# A nanobody against a helical face of a DED domain-containing protein

The surface that this nanobody covers is built mostly from helices. Isoleucines, a leucine and a methionine offer hydrophobic contact, while glutamates and glutamines offer polar partners. It belongs to a DED domain-containing protein from Bacilli, and the sequence shown may be just one domain.

Target: MANLKRNMIELVTDVKEGELVTKKYLTPPFIPLTVVYTAIDLISEIEKENKASEKDLIDKLIDFVAKDLYKEQFSKDELINGLHAPDAIGVLQAQIMFIAQGQQSDETKKFLEKKN

Starting nanobody: EVQLVESGGGLVQAGGSLRLSCVASGITLENKFMAWYRQPPGNERDWVATILRGQTSEADSVKGRFTVSRDNAKNTLYLQMNSLEPEDTATYYCWDFVLRIWGQGTLVTVSS

Backbone model:
């Protein structure tokens, strides 16, 4: 049980001289099934909201990823400001897909392989 | 009974295009979190694309080439595949996130 699946998210923390400064975070070493139920309930709610704005949908995904998945290793503001806007929705959806199906991103696999 | 049925697969030459369909019965696809996955021969299923309401995302390997869309009147999810490569050869599946159900799959073979 020492090698449970984890996922990674990389957030931009600064831009210096045209280069990105980033920080990488891993999901907790153990994620209980209750997090999957939370994700299912959240998505079911989003599916049923006829008048929900795109902003409301994005805010709900942000809350789940920061609070429930990464356990506040970063704040909601750090997540919102750390995602490149054209990629943000895909990144958030991919984090939810990890919880549902255990699909690690290629970036996660590369990051975990860098350990000695 | 809820069912997802994929179609539109077949043999295509590299550089070609195909459009896959996933027709749902027993549920309404509008607004649902749906995904396309693919399983290359002898490999695990890999995520291809998602759609939640009007927001879509594609895997890096297919970004710019594949587009997911939904036709609510036909209760059908689509995957438009352009600039196909032999590496895209796989059985393609649609999947409903909340219900956690899969379709039967449709085979796409891309020849060089």
């Amino acid at each position: 049980m020492a090698n449970l699946k984890r996922n990674m998210i990389e957030l931009v923390t600064d831009v210096k001289e045209g280069e990105l400064v980033t920080k990488k975070y891993l999901t907790p070493p153990f994620i209980p099934l209750t997090v999957v139920y939370t994700a299912i309930d959240l998505i079911s709610e989003i599916e049923k909201e006829n008048k929900a704005s795109e902003k409301d949908l994005i805010d709900k995904l942000i809350d789940f990823v920061a609070k429930d998945l990464y356990k506040e290793q970063f704040s909601k503001d750090e997540l919102i400001n750390g995602l490149h806007a054209p990629d943000a929705i895909g990144v958030l959806q991919a984090q939810i897909m990890f919880i549902a199906q255990g699909q690690q991103s290629d970036e996660t696999k590369k990051f975990l392989e860098k350990k000695n | 009974e809820v069912q997802l049925v994929e179609s539109g697969g077949g043999l295509v030459q590299a550089g070609g295009s195909l459009r896959l369909s996933c027709v749902a019965s027993g549920i309404t696809l509008e607004n649902k979190f749906m995904a396309w996955y693919r399983q290359p021969p002898g490999n695990e299923r890999d995520w291809v694309a998602t759609i939640l309401r009007g927001q879509t995302s594609e895997a890096d390997s297919v970004k710019g080439r594949f587009t997911v869309s939904r036709d609510n009147a036909k209760n059908t999810l689509y995957l438009q595949m352009n600039s196909l490569e032999p590496e895209d050869t796989a059985t393609y599946y649609c999947w409903d996130f909340v219900l956690r159900i899969w379709g039967q799959g449709t085979l796409v073979t891309v020849s060089s």

All structures here are computed, and every effect on binding is a prediction rather than a measurement. Numbering runs sequentially along each chain, not by an antibody scheme. Swaps are always in the binder, and each candidate is built from and compared with the reference, the best design so far.

## The hydrophobic patch and its edges

The first candidate combines F97L and V98R in CDR3 and is inferior by the score. F97 lies against target A39, I40, I43, I96 and A100, whereas leucine reaches only I43 and A100. R98 forms a salt bridge with target E47 but gives up valine's packing against I43.

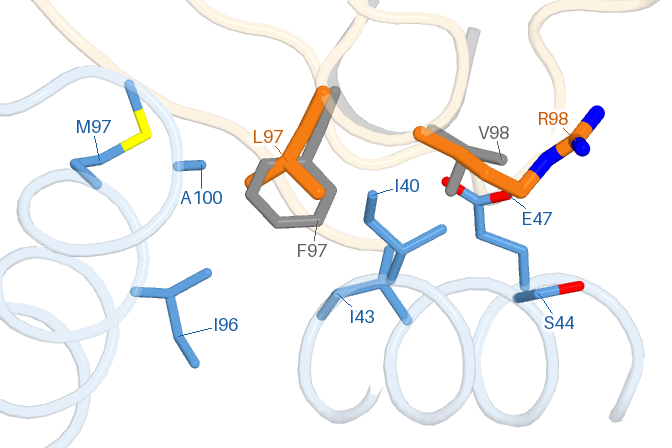
F97L and V98R near target I43, E47 and A100, with old side chains gray, new ones orange and target residues blue. Dashes in these pictures mark polar contacts in a single prediction; a bond that most other predictions lack is treated as absent in the text.

The calculation favors R53H in CDR2 together with R100N in CDR3. Histidine keeps arginine's packing against target I46 and L57 and its hydrogen bond to the I46 backbone, losing the one to E49. N100 bonds to target Q101 instead of the A100 backbone. Shorter side chains may be cheaper to hold still, though either swap could be responsible. Both enter the reference.

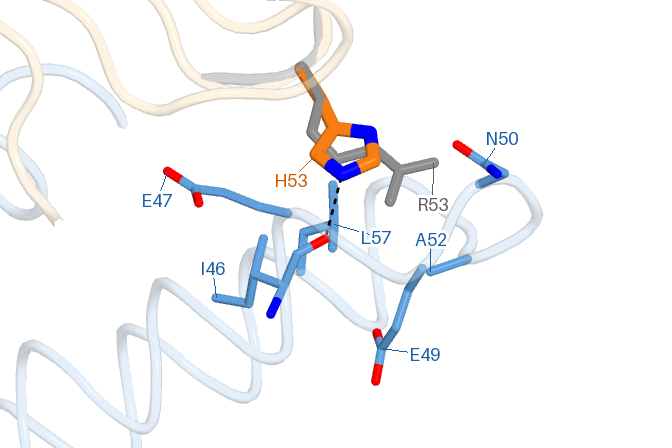
R53H beside target I46, E49 and L57.

Pairing T50Y in CDR2 with F97L gives an inferior score. Tyrosine trades threonine's hydrogen bond to target Q93 for bonds to the G90 and A94 backbone, and L97 again covers less of the hydrophobic patch.

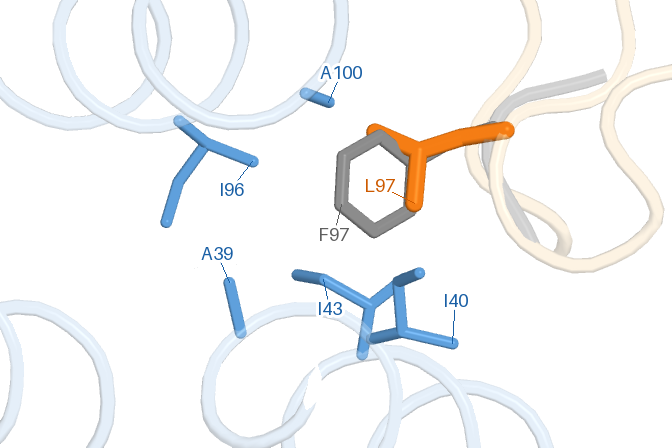
F97L facing target I40, I43, I96 and A100.

With Q55R in CDR2 as its partner, F97L leaves the score about level. R55 keeps glutamine's contacts with target I89 and Q93 and adds a salt bridge to E54, which may offset lost packing at position 97. The reference stays.

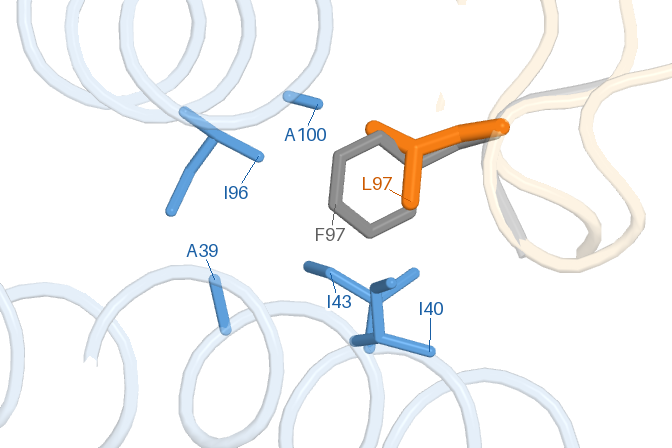
F97L against target A39, I43 and A100.

T50Y with Q55R is disfavored by the calculation. The bridge to target E54 forms again and Y50 rests on target Q93 and M97, but both positions lose their hydrogen bonds to Q93.

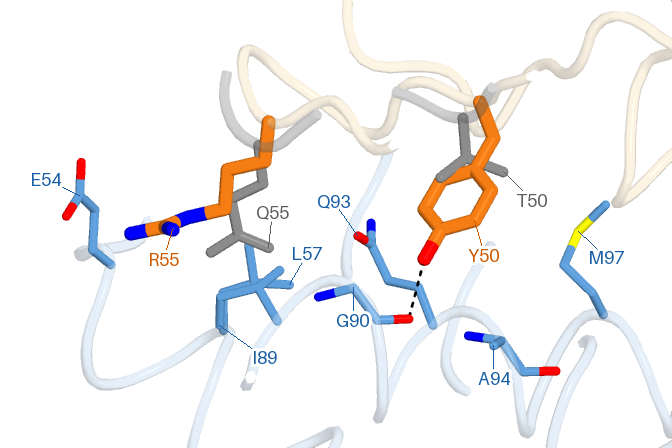
Q55R and T50Y among target E54, I89, Q93 and M97.

## The rim around target I46 and E47

E30K in CDR1, combined with H53N, is inferior by the score. Position 30 only grazes the target with either charge. N53 loses histidine's backbone bond to target I46 and its packing on I46 and L57, making it the likelier cause.

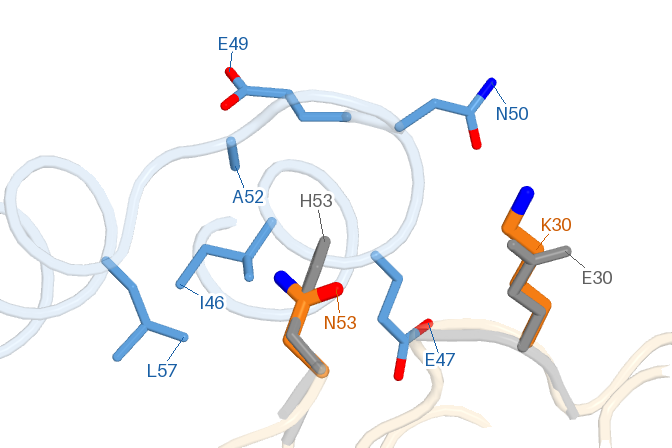
H53N and E30K near target I46, N50 and L57.

The calculation strongly disfavors K32I in CDR1 with L52M in CDR2. Isoleucine still touches target E47 but cannot replace lysine's salt bridge, and the binder's N31 loses its hydrogen bonds to target E47 and N50. Methionine shifts from target I46 toward L57, L61 and Q93.

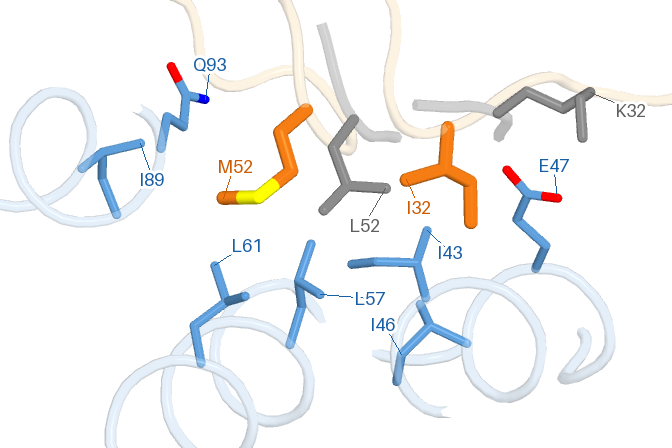
L52M and K32I around target I46, E47, L57 and L61.

K32N with V98N is also far inferior. The salt bridge to target E47 disappears again, and N98 exchanges packing on target I43 for hydrogen bonds to S44 and E47. Neutral polar contacts appear to be poor substitutes for a charge pair and a hydrophobic contact.

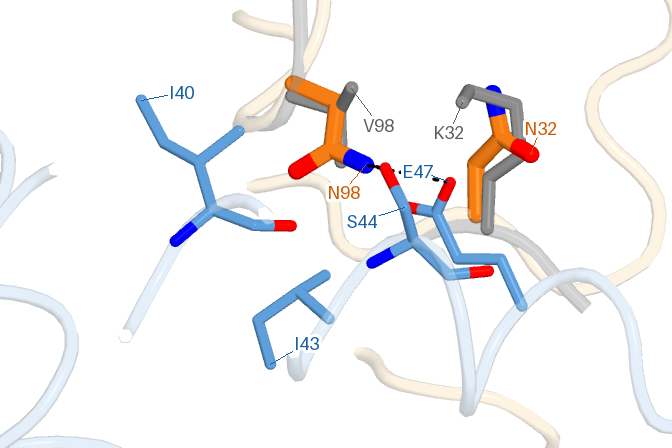
V98N and K32N beside target I43, S44 and E47.

A candidate carrying H53R and V98R scores below the reference. R53 regains its bond to the target E49 backbone, while R98 bridges to target E47 and leaves I43. As with the earlier V98R, extra polar contacts bring no net gain.

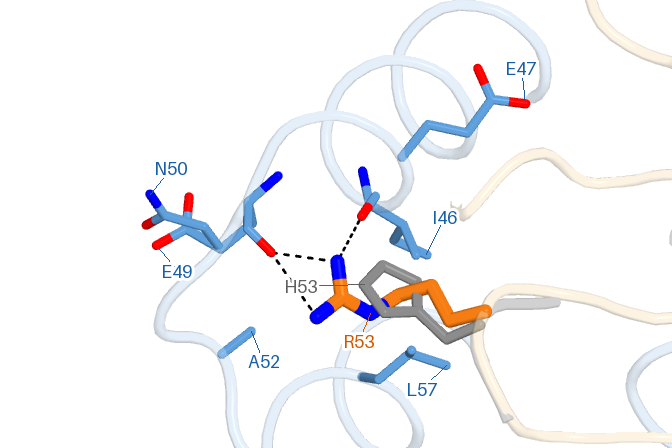
H53R next to target I46, E49 and L57.

F33Y in CDR1 with L52N is heavily disfavored. No reliable binding arrangement emerges, so the new contacts are unknown. In the reference, F33 sits among target I43, Q93, I96 and M97, and L52 rests on I46; both swaps bring polarity into largely hydrophobic surroundings.

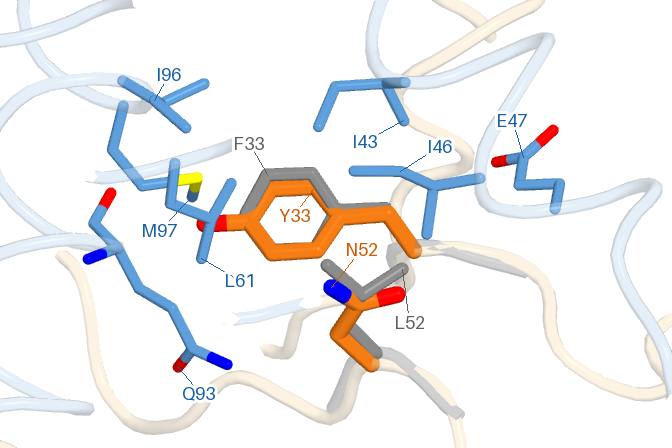
F33Y and L52N, laid onto the earlier design's pose, near target I43, I46 and M97.

N31E in CDR1 plus Q55Y is inferior by the score. E31 loses asparagine's hydrogen bonds to target E47 and N50 and puts a negative charge near that glutamate. Y55 gains contacts with target E54 and L57, but both it and the binder's T50 lose their bonds to target Q93.

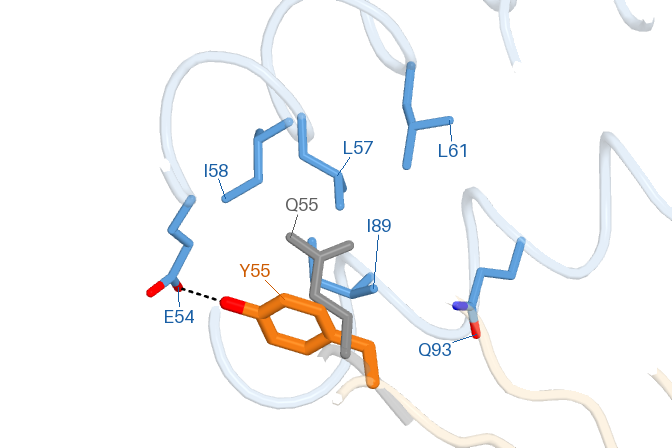
Q55Y among target E54, L57, I89 and Q93.

## The face around target Q93 and M97

The calculation strongly disfavors F33Y paired with T56Y in CDR2. Y33 keeps phenylalanine's contacts and adds a hydrogen bond to the target Q93 backbone, while position 56 remains peripheral. These contacts do not explain the drop, although burying a hydroxyl may be costly.

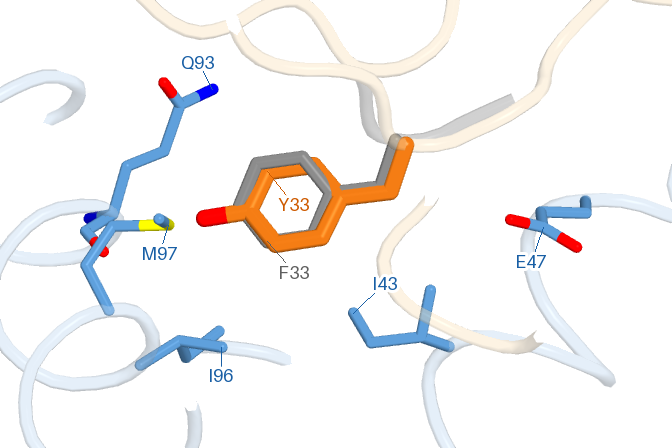
F33Y surrounded by target I43, Q93, I96 and M97.

T50S with F97L is superior by the score. Serine preserves threonine's bond to target Q93 and its packing on M97, while leucine again touches only target I43 and A100. The contacts offer no clear reason for the gain, but they show that a smaller footprint need not score worse. Both swaps are carried forward.

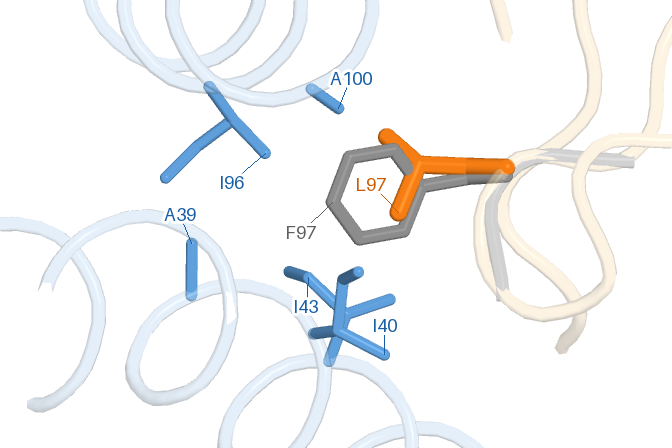
F97L beside target I43, I96 and A100.

S50Y with Q55R is far inferior to this new reference. Y50 bonds to the target G90 and A94 backbone in place of Q93, and R55 bridges to target E54 but loses its own Q93 bond. The binder's F33 also loses contact with that glutamine.

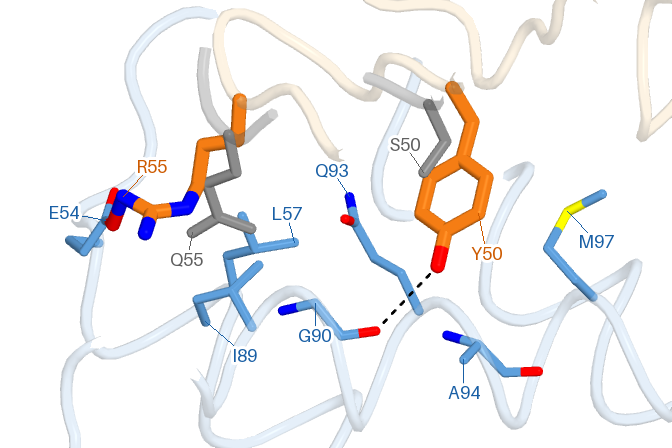
Q55R and S50Y near target E54, G90, Q93 and A94.

Combining I51D in CDR2 with L97F is disfavored. Phenylalanine recovers its broad hydrophobic contact, and position 51 hardly meets the target before or after. Aspartate might disturb the nanobody's own packing, but the two effects cannot be separated.

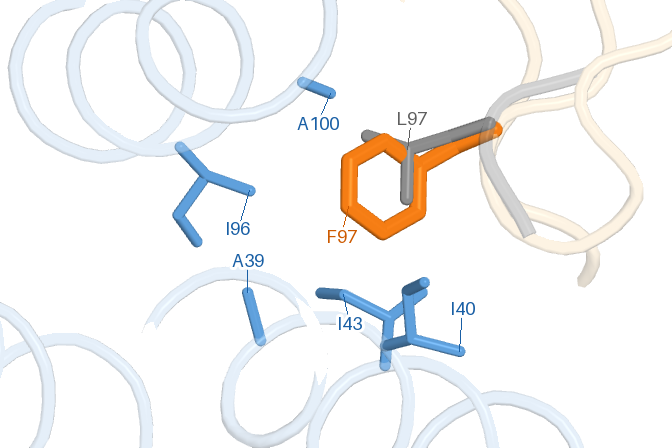
L97F against target A39, I40, I43, I96 and A100.

The calculation favors S50Y together with W95L in CDR3. Y50 packs on target Q93 and M97 without serine's hydrogen bond. L95 keeps tryptophan's contact with target Q101 but leaves M97, and the binder's framework residues Y37 and D46 gain hydrogen bonds to target Q103. Every earlier Y50 candidate retains W95 and loses, so the smaller leucine may make room for tyrosine around M97, though neither swap is tested alone. The pair joins the reference.

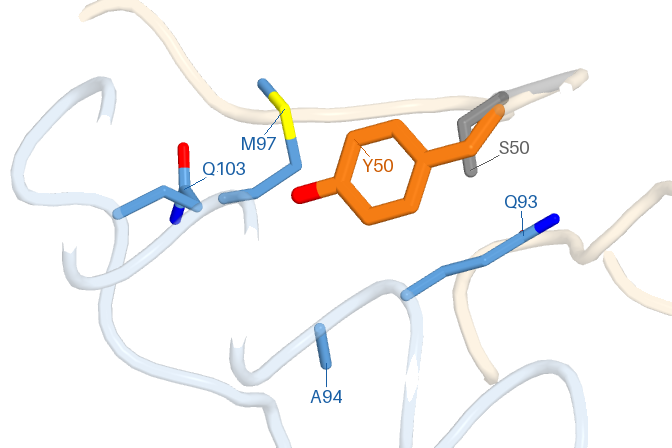
S50Y alongside target Q93, A94 and M97.

## The flanks at target E54 and I43

Q55I with V98K is far inferior by the score. Isoleucine packs on target E54, L57 and I89 but cannot make glutamine's side-chain hydrogen bonds, and the links to E54 and Q93 are lost. K98 keeps contact with target I43 and adds a bridge to E47, yet the pair still loses.

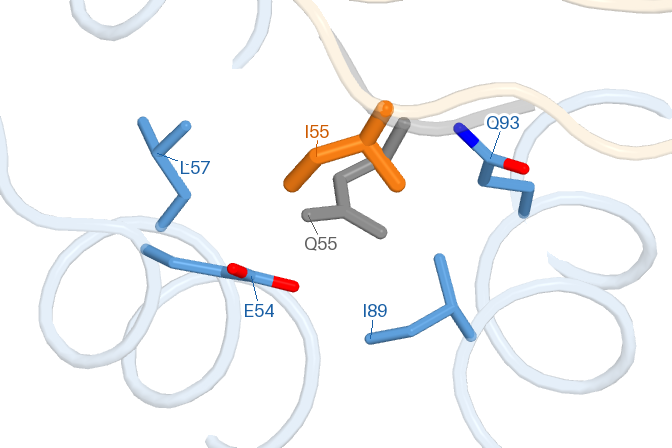
Q55I near target E54, L57, I89 and Q93.

L52Q with L97I is strongly disfavored and yields no dependable pose. In the reference, L52 touches target I46, and L97 now touches target M97 and A100. One swap adds polarity and the other changes branching; either could upset the fit.

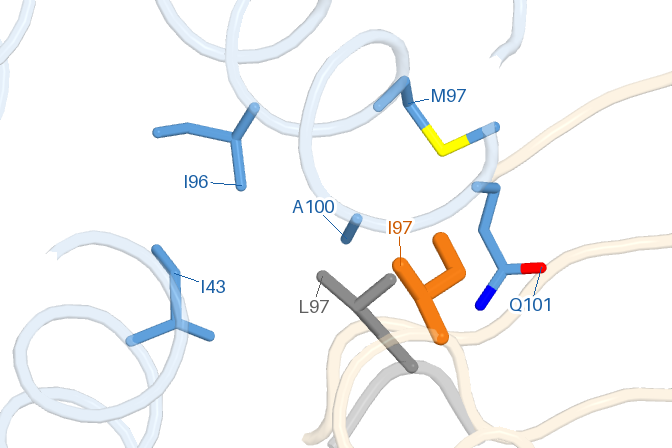
L97I beside target I43, M97 and A100.

L52Y with V98F likewise scores far lower, and the model cannot place it with confidence. Aromatic rings may be too bulky where leucine and valine meet target I46 and I43.

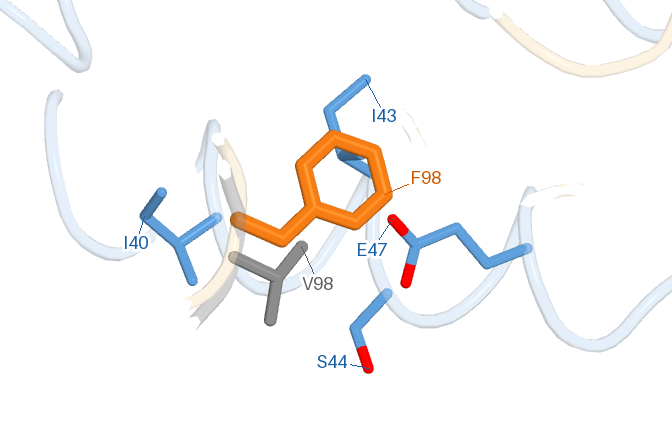
V98F, laid onto the earlier design's pose, near target I40, I43, S44 and E47.

## What this surface asks of a binder

The best design overall carries T50Y, R53H, W95L, F97L and R100N. It is far superior to the start by the score, and its predicted interface is confident.

Final nanobody: EVQLVESGGGLVQAGGSLRLSCVASGITLENKFMAWYRQPPGNERDWVAYILHGQTSEADSVKGRFTVSRDNAKNTLYLQMNSLEPEDTATYYCLDLVLNIWGQGTLVTVSS

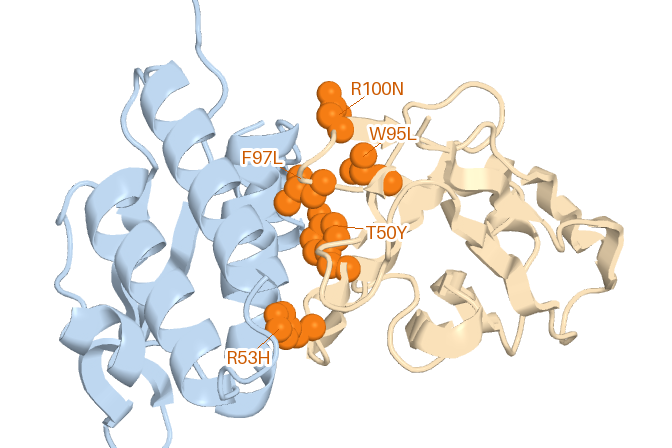
The final complex, with the target pale blue, the binder pale orange and side chains that differ from the start as orange spheres.

Because swaps always come in pairs, preferences at single positions are inferences. The predictions favor a hydrophobic center: the binder's F33 among target I43, I96 and M97, with moderate aliphatic side chains at 52, 95, 97 and 98 meeting target I46, Q101, A100 and I43, respectively. Tyrosine at binder position 50 is favored only alongside L95; with W95, small serine fares better.

At the rim, they favor a positive K32 against target E47, a neutral hydrogen-bonding N31 beside it, and H53 both packing on target I46 and bonding to its backbone. The binder's Q55 links target E54 and Q93, and N100 bonds to target Q101. In the final model, the framework adds hydrogen bonds to target Q103 and salt bridges from D46 and D60 to target K109 and K110.

The predictions argue against removing the charge at binder position 32, adding a hydroxyl at 33, or replacing L52 or V98 with polar or bulkier residues. They also give no support to adding salt bridges for their own sake: no candidate with a new one from position 55 or 98 surpasses its reference.